User: The target is a YCII-related domain-containing protein from Cyanophyceae, and the binder is an 86-residue minibinder.

Target: MAWFVKLEEGIVTKARFDAVVPEHLAWLAQLERQGHRPVSGYWADRRGCNGDGAGGMLLFWADSWEEADALVRQDPLIRHGCVRWTLHAWTTVFGSPGAH

Starting design: SREEIERAAKVLYEIAKKIVEEIGAQSPQEIVRLFANQEFYEKLKELVERELKAQGLDGELDLDELLTMLFMMLISPEYAEAIMSQ

Computed backbone of the complex, before any changes:
Amino acid sequence: MAWFVKLEEGIVTKARFDAVVPEHLAWLAQLERQGHRPVSGYWADRRGCNGDGAGGMLLFWADSWEEADALVRQDPLIRHGCVRWTLHAWTTVFGSPGAH
Amino acid sequence: SREEIERAAKVLYEIAKKIVEEIGAQSPQEIVRLFANQEFYEKLKELVERELKAQGLDGELDLDELLTMLFMMLISPEYAEAIMSQ
């Protein structure tokens, strides 16, 4: 079991992306009910790094890489082709995700 | 079937209106929190099942899919209007 991080960047118009957001939020609620402890957010502005990327991060708990990969492929944003994404097993060095 | 889902959507719309009446307008984050709560989710599923039975819709409808539809109605007025206009 480990923490996993999905990083994502939107690759469609805002209108197409926003049309999928409600279903994506329902999926997050499902992850919480299943005990995956999701912590989800998106970049607060377009500053930083190498551009104006509209993107975000999902941190969640899963039993294995295989489970984590299967879970994120159920994400409506991924199923509808709204984002490019990467998935990483994450080792905590300091602090804890979210509130205890 | 599609016809059963459309009839179920009307039931869900009435349930959504009652929820908004009882707890007021909620941000998307607040609705996610409610649906993420297992006890609330199971009680809501039981309510939806009961209301569908009362309308003769106790067939093979997937309650989890219907709760997703209810969720979308609560957080997207545009979605709710689109469903009810069909």
């Amino acid at each position: 079991m480990a923490w996993f991080v999905k990083l994502e960047e939107g690759i469609v118009t805002k209108a197409r992306f926003d049309a999928v957001v409600p279903e994506h939020l329902a999926w997050l609620a499902q992850l919480e009910r299943q005990g995956h402890r999701p912590v989800s957010g998106y970049w607060a502005d377009r500053r930083g790094c190498n551009g104006d990327g509209a993107g975000g991060m999902l941190l969640f708990w899963a039993d294995s890489w295989e489970e984590a990969d299967a879970l994120v492929r159920q994400d409506p944003l991924i199923r509808h082709g709204c984002v490019r994404w990467t998935l990483h097993a994450w080792t905590t060095v300091f602090g804890s995700p979210g509130a205890h | 079937s599609r016809e059963e889902i459309e009839r179920a959507a009307k039931v869900l719309y009435e349930i959504a209106k009652k929820i908004v009446e009882e707890i007021g307008a909620q941000s998307p984050q607040e609705i996610v929190r409610l649906f993420a709560n297992q006890e609330f989710y199971e009680k809501l599923k039981e309510l939806v099942e009961r209301e569908l039975k009362a309308q003769g819709l106790d067939g093979e409808l997937d309650l989890d899919e219907l709760l997703t539809m209810l969720f979308m109605m609560l957080i997207s007025p545009e979605y709710a209007e689109a469903i009810m206009s069909q």

How does the design sit?

Reply: It lies against a target helix. Binder residues Val32, Phe71 and Ile75 gather around the target's Leu25, with Phe71 also reaching target Ala26. The binder's Met72 and Ile75 cover target Pro22, and its Ala36 meets target Ala29 and Glu32. Binder Tyr41 rests against target Arg33, to which binder Phe35 makes a backbone hydrogen bond. All structures and outcomes here are model predictions, not experimental results.

User: Each step mutates the working design, the best binder so far. Summarise the effect of valine in place of Phe35.

Reply: Reduced predicted binding. The backbone hydrogen bond to target Arg33 survives, so the contacts don't explain the drop. Valine may suit the binder's second helix less well.

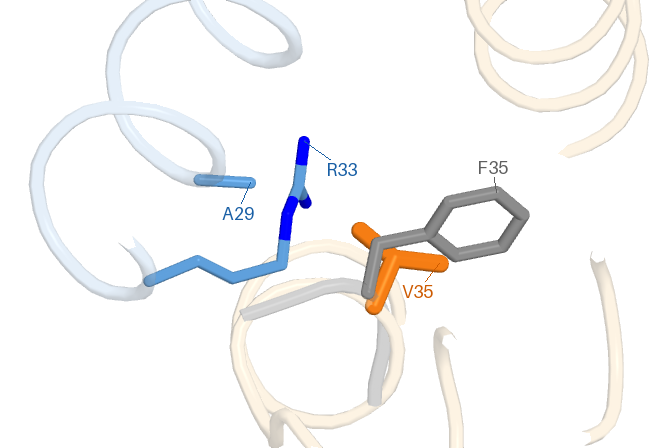
Valine in place of Phe35 near target Ala29 and Arg33, with the old side chain gray, the new one orange and target residues blue. In every panel, a dashed line is a polar contact in that particular model; the text follows the consensus of the predictions, so the two can differ.

User: What is expected from arginine in place of Phe35?

Reply: Probably greatly diminished binding. The binder has no reliable placement, perhaps because the mutation brings positive charge near target Arg33.

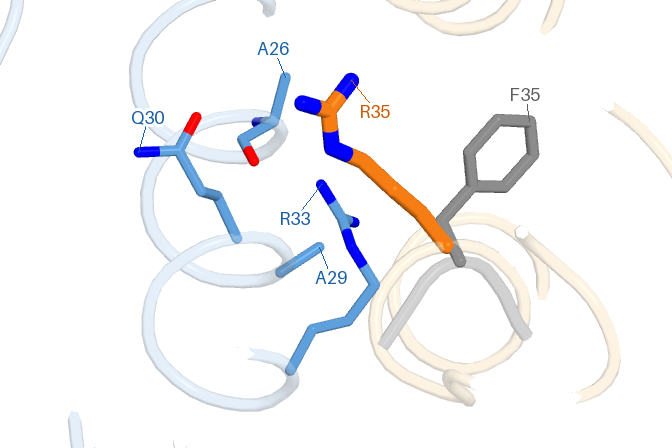
Arginine in place of Phe35, overlaid on the earlier pose near target Ala29 and Arg33.

User: Is glycine in place of Ala36, with glutamate in place of Ala54, deleterious?

Reply: No, the pair is predicted to be advantageous, and both join the working design. Where Ala36 pressed against target Ala29 and Glu32, glycine only grazes them and Arg33. Binder position 54, in the third helix, makes no lasting target contact before or after. Losing a methyl group may let the helices sit closer, but neither mutation is tested alone.

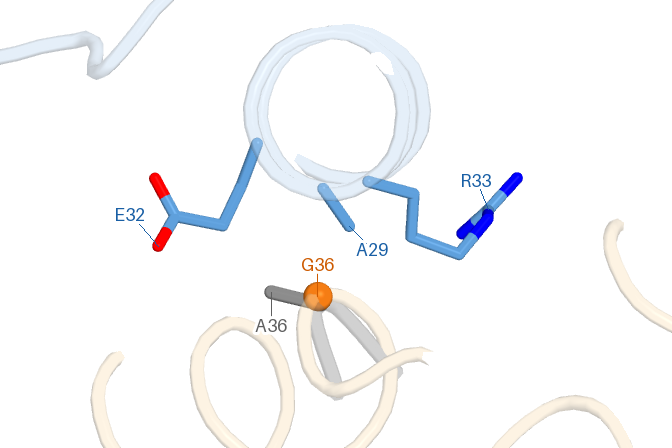
Glycine in place of Ala36, beside target Ala29, Glu32 and Arg33.

User: Summarise the effect of lysine in place of Met72.

Reply: Essentially unaltered predicted binding, so methionine stays. Both residues reach from the binder's fourth helix to target Pro22, suggesting that lysine's hydrocarbon stretch can stand in for methionine.

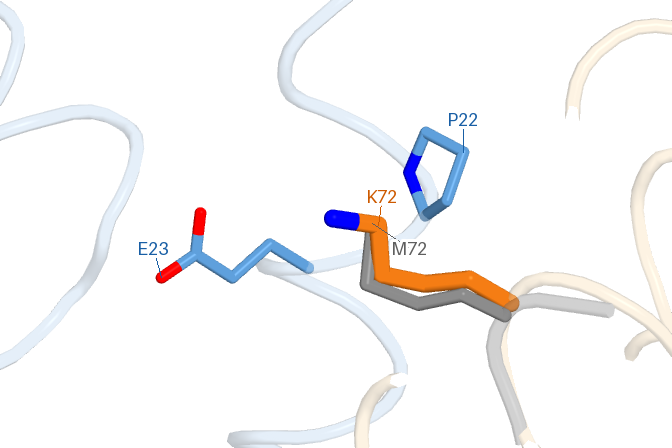
Lysine in place of Met72, beside target Pro22 and Glu23.

User: What is expected from alanine in place of Ile75 and glutamate in place of Ser76?

Reply: Probably much weaker binding. In this binder loop, Ile75 covered target Pro22 and Leu25 while Ser76 brushed Pro22. The variant docks uncertainly, which could reflect lost hydrophobic contact or added charge.

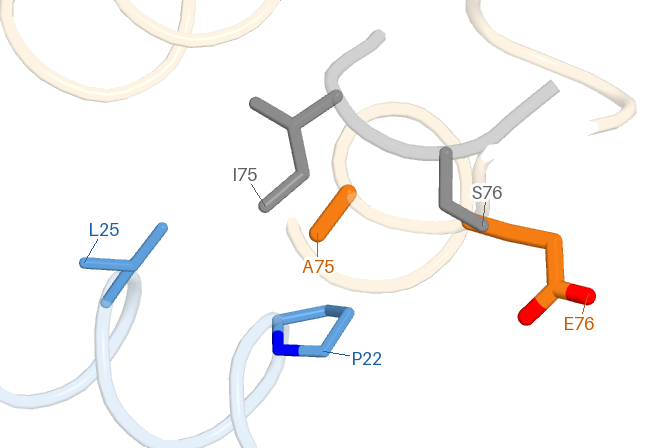
Alanine and glutamate in place of Ile75 and Ser76, overlaid on the earlier pose near target Pro22 and Leu25.

User: Is asparagine in place of Gly36, with tryptophan in place of Ile75, deleterious?

Reply: Yes, severely, by prediction. No dependable arrangement emerges. Asparagine might crowd target Ala29, or tryptophan might be too large against target Pro22 and Leu25.

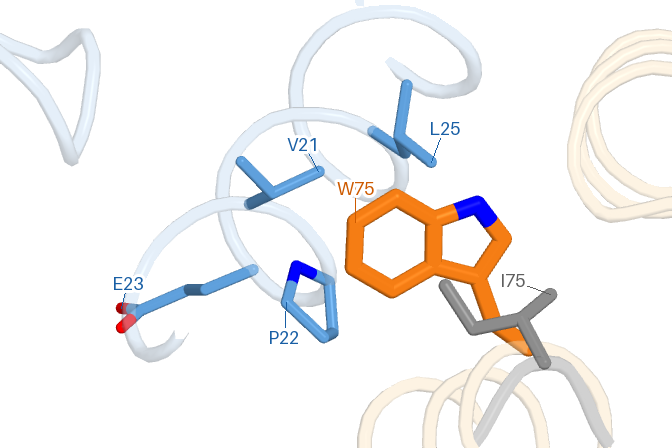
Tryptophan in place of Ile75, overlaid on the earlier pose near target Pro22 and Leu25.

User: Summarise the effect of tyrosine in place of Phe71 and glutamate in place of Ile75.

Reply: Sharply reduced predicted binding. Both original residues lay against target Leu25, and the variant's position is unclear. Each mutation brings a polar group to a nonpolar patch, so either could be responsible.

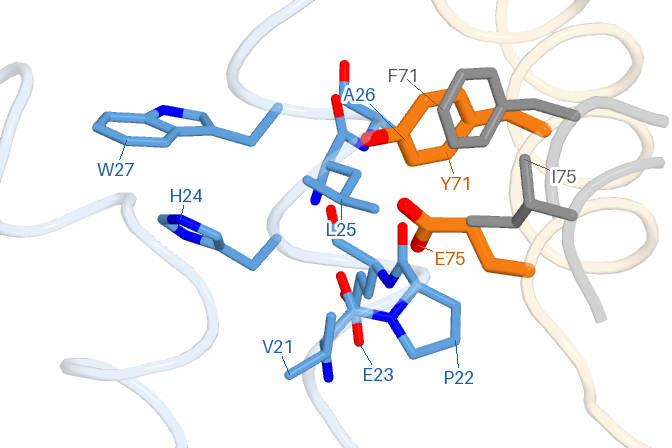
Tyrosine and glutamate in place of Phe71 and Ile75, overlaid on the earlier pose near target Pro22, Leu25 and Ala26.

User: What is expected from leucine in place of Gly36 and phenylalanine in place of Tyr41?

Reply: Probably greatly diminished binding. The modelled complex is unreliable. Leucine adds bulk facing target Ala29, while phenylalanine removes the hydroxyl from the ring that met target Arg33. Their effects can't be separated.

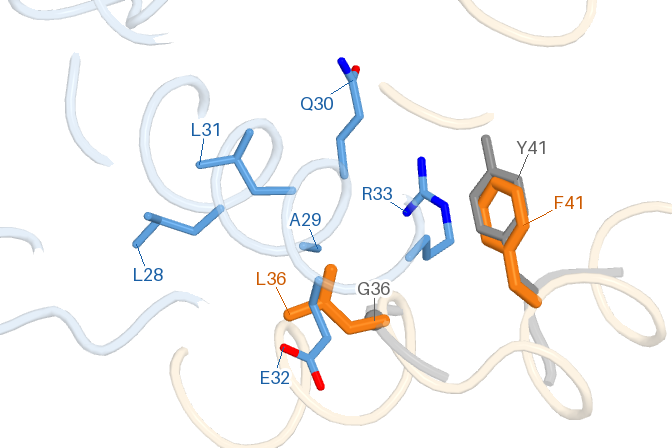
Leucine and phenylalanine in place of Gly36 and Tyr41, overlaid on the earlier pose near target Ala29, Glu32 and Arg33.

User: Is serine in place of Gly36 deleterious?

Reply: Yes, it is predicted to weaken binding. Serine touches target Ala29 and Glu32 more fully than glycine, but binder Val32 loses the contact it has with Ala29 in the working design. Even a small side chain may prop the helices apart, gaining contact at a neighbour's expense.

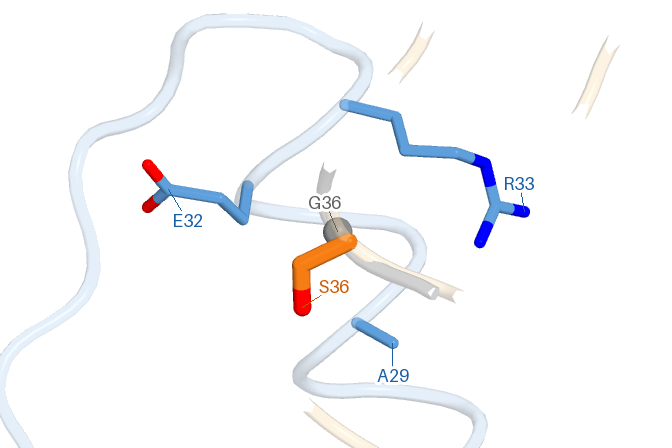
Serine in place of Gly36, beside target Ala29, Glu32 and Arg33.

User: Summarise the effect of tyrosine in place of Gly36 and isoleucine in place of Ser76.

Reply: Greatly reduced predicted binding, with no clear docking. Glycine only skimmed the target around Ala29, as serine did at Pro22. Crowding by tyrosine would fit the previous step, though isoleucine may contribute.

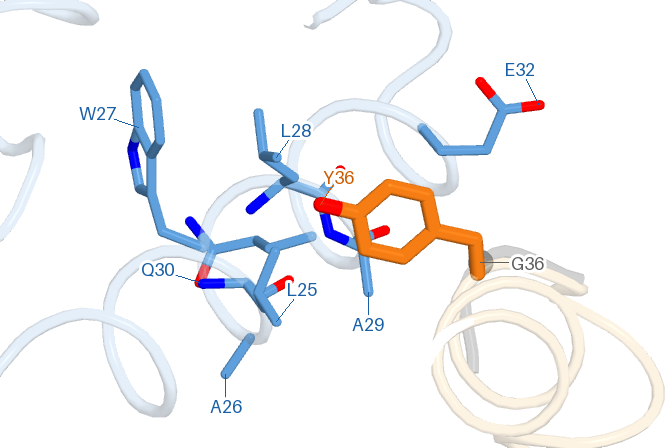
Tyrosine in place of Gly36, overlaid on the earlier pose near target Ala29 and Glu32.

User: What is expected from leucine in place of Tyr41 and alanine in place of Ser76?

Reply: Probably much weaker binding. The variant can't be placed reliably. Leucine lacks the flat ring that lay against target Arg33, a plausible cause, but the mutation near target Pro22 could also matter.

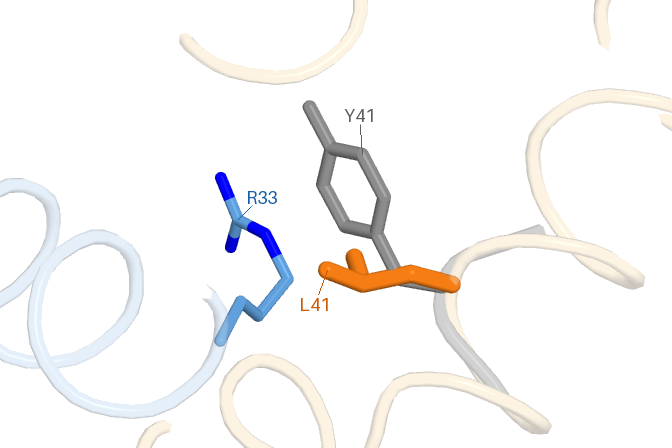
Leucine in place of Tyr41, overlaid on the earlier pose near target Arg33.

User: Is glutamate in place of Gln38, with isoleucine in place of Tyr41, deleterious?

Reply: Yes, strongly so in the prediction. From the binder's third helix, Gln38 brushed target Arg33 and Tyr41 leaned on it; now the fit is uncertain. Glutamate could attract arginine, but any such benefit fails to rescue this pair.

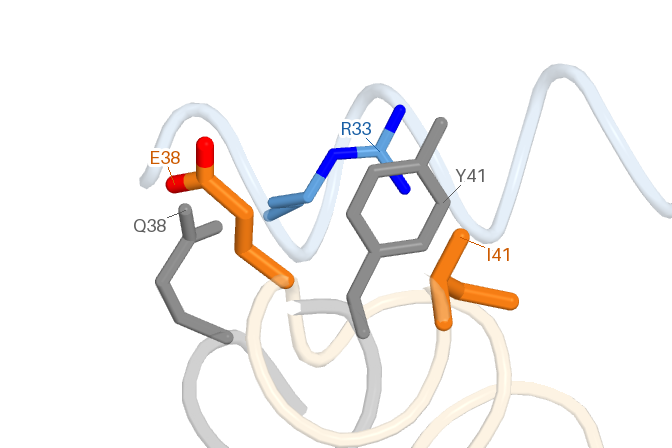
Glutamate and isoleucine in place of Gln38 and Tyr41, with target Arg33.

User: Summarise the effect of arginine in place of Phe71.

Reply: Sharply reduced predicted binding. The ring on the binder's fourth helix covered target Leu25 and Ala26, and arginine yields no convincing complex. A charged group probably suits that nonpolar surface poorly.

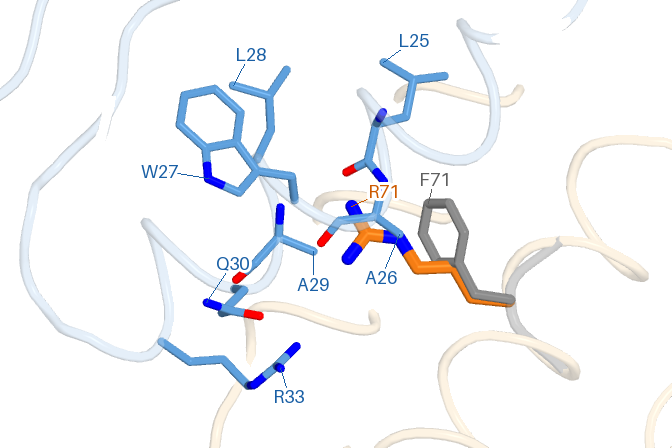
Arginine in place of Phe71, overlaid on the earlier pose near target Leu25 and Ala26.

User: What is expected from tyrosine in place of Phe71 alone?

Reply: Probably greatly diminished binding. An added hydroxyl is enough to unsettle the modelled docking, perhaps because it finds neither room nor a hydrogen-bond partner by target Leu25 and Ala26.

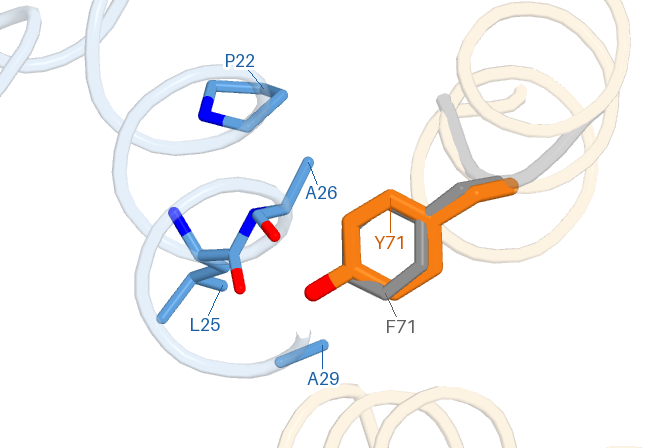
Tyrosine in place of Phe71, overlaid on the earlier pose near target Leu25 and Ala26.

User: Is arginine in place of Phe35 deleterious in the current working design?

Reply: Yes, the predicted loss is again large. Phe35 made a backbone hydrogen bond to target Arg33, whereas this variant has no trustworthy placement. Since valine also fared worse, the ring itself may help support this region.

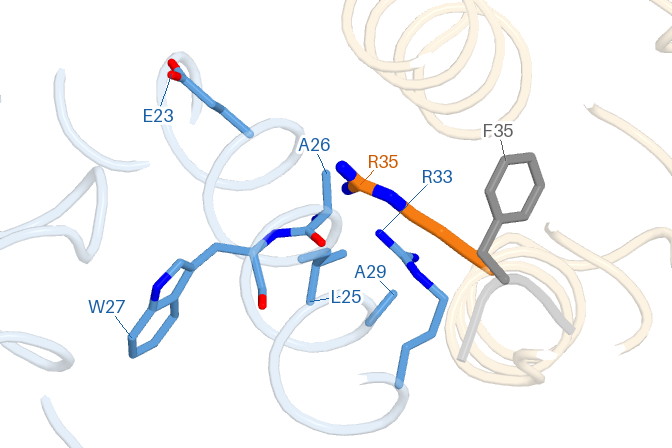
Arginine in place of Phe35, overlaid on the earlier pose near target Ala26, Ala29 and Arg33.

User: Summarise the effect of valine in place of Ile75.

Reply: Enhanced predicted binding, so valine enters the working design. It keeps the contact with target Pro22 and gives up Leu25, while binder Ser76 now settles against Pro22. A slightly smaller hydrophobic side chain may let the loop draw closer.

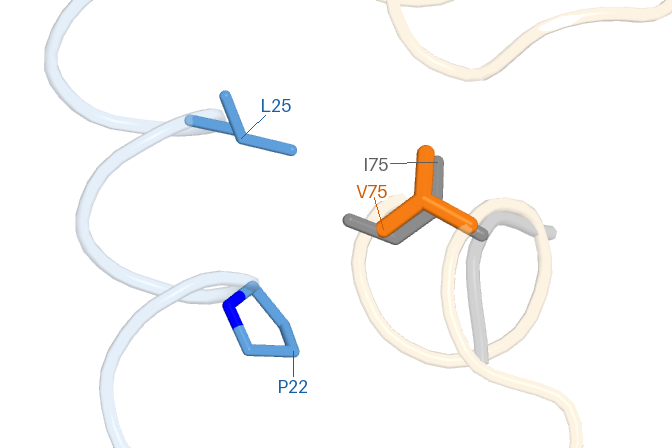
Valine in place of Ile75, near target Pro22 and Leu25.

User: What is expected from valine in place of Phe35 and asparagine in place of Tyr41?

Reply: Probably much weaker binding. Both aromatic residues engaged target Arg33, and without them the docking is unresolved. Valine was already unfavorable alone, and losing tyrosine may compound that.

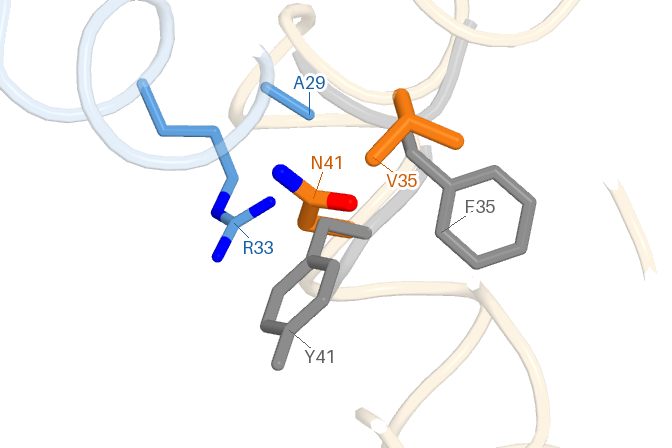
Valine and asparagine in place of Phe35 and Tyr41, overlaid on the earlier pose near target Ala29 and Arg33.

User: Which design is best overall?

Reply: The one with glycine in place of Ala36, glutamate in place of Ala54 and valine in place of Ile75. It is predicted to bind far better than the start, with a confidently modelled interface.

Final design: SREEIERAAKVLYEIAKKIVEEIGAQSPQEIVRLFGNQEFYEKLKELVERELKEQGLDGELDLDELLTMLFMMLVSPEYAEAIMSQ

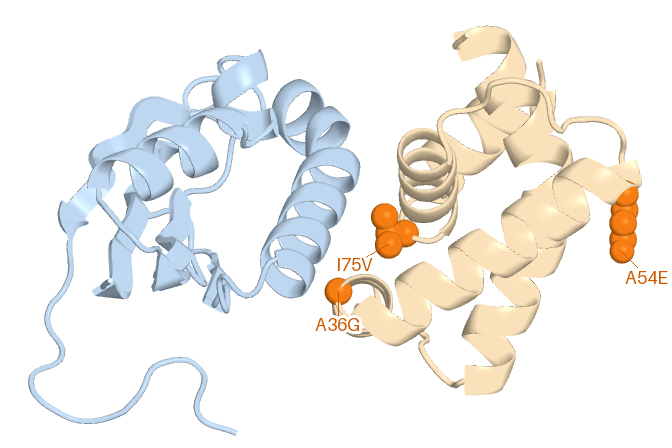
The final complex, with the target pale blue, the binder pale orange and side chains that differ from the start as orange spheres.

User: What does this target want from a binder?

Reply: The predictions favor a close, largely nonpolar fit along its helix. Binder Val32 covers target Leu25 and Ala29, and binder Phe71 covers target Leu25 and Ala26. Around target Arg33, they favor keeping the binder's aromatic Phe35 and Tyr41, although Tyr41 is only ever changed alongside another residue.

At target Pro22, they favor a compact valine at binder position 75, flanked by Ser76 and a long side chain at 72, either methionine or lysine. Glycine is the preferred choice at binder position 36, while the contribution of binder Glu54 remains unknown.

The predictions disfavor a hydroxyl or positive charge at binder position 71, valine or arginine at 35, and even serine at 36. Larger residues at 36, and alanine, tryptophan or glutamate at 75, also look risky, though that evidence comes only from paired mutations.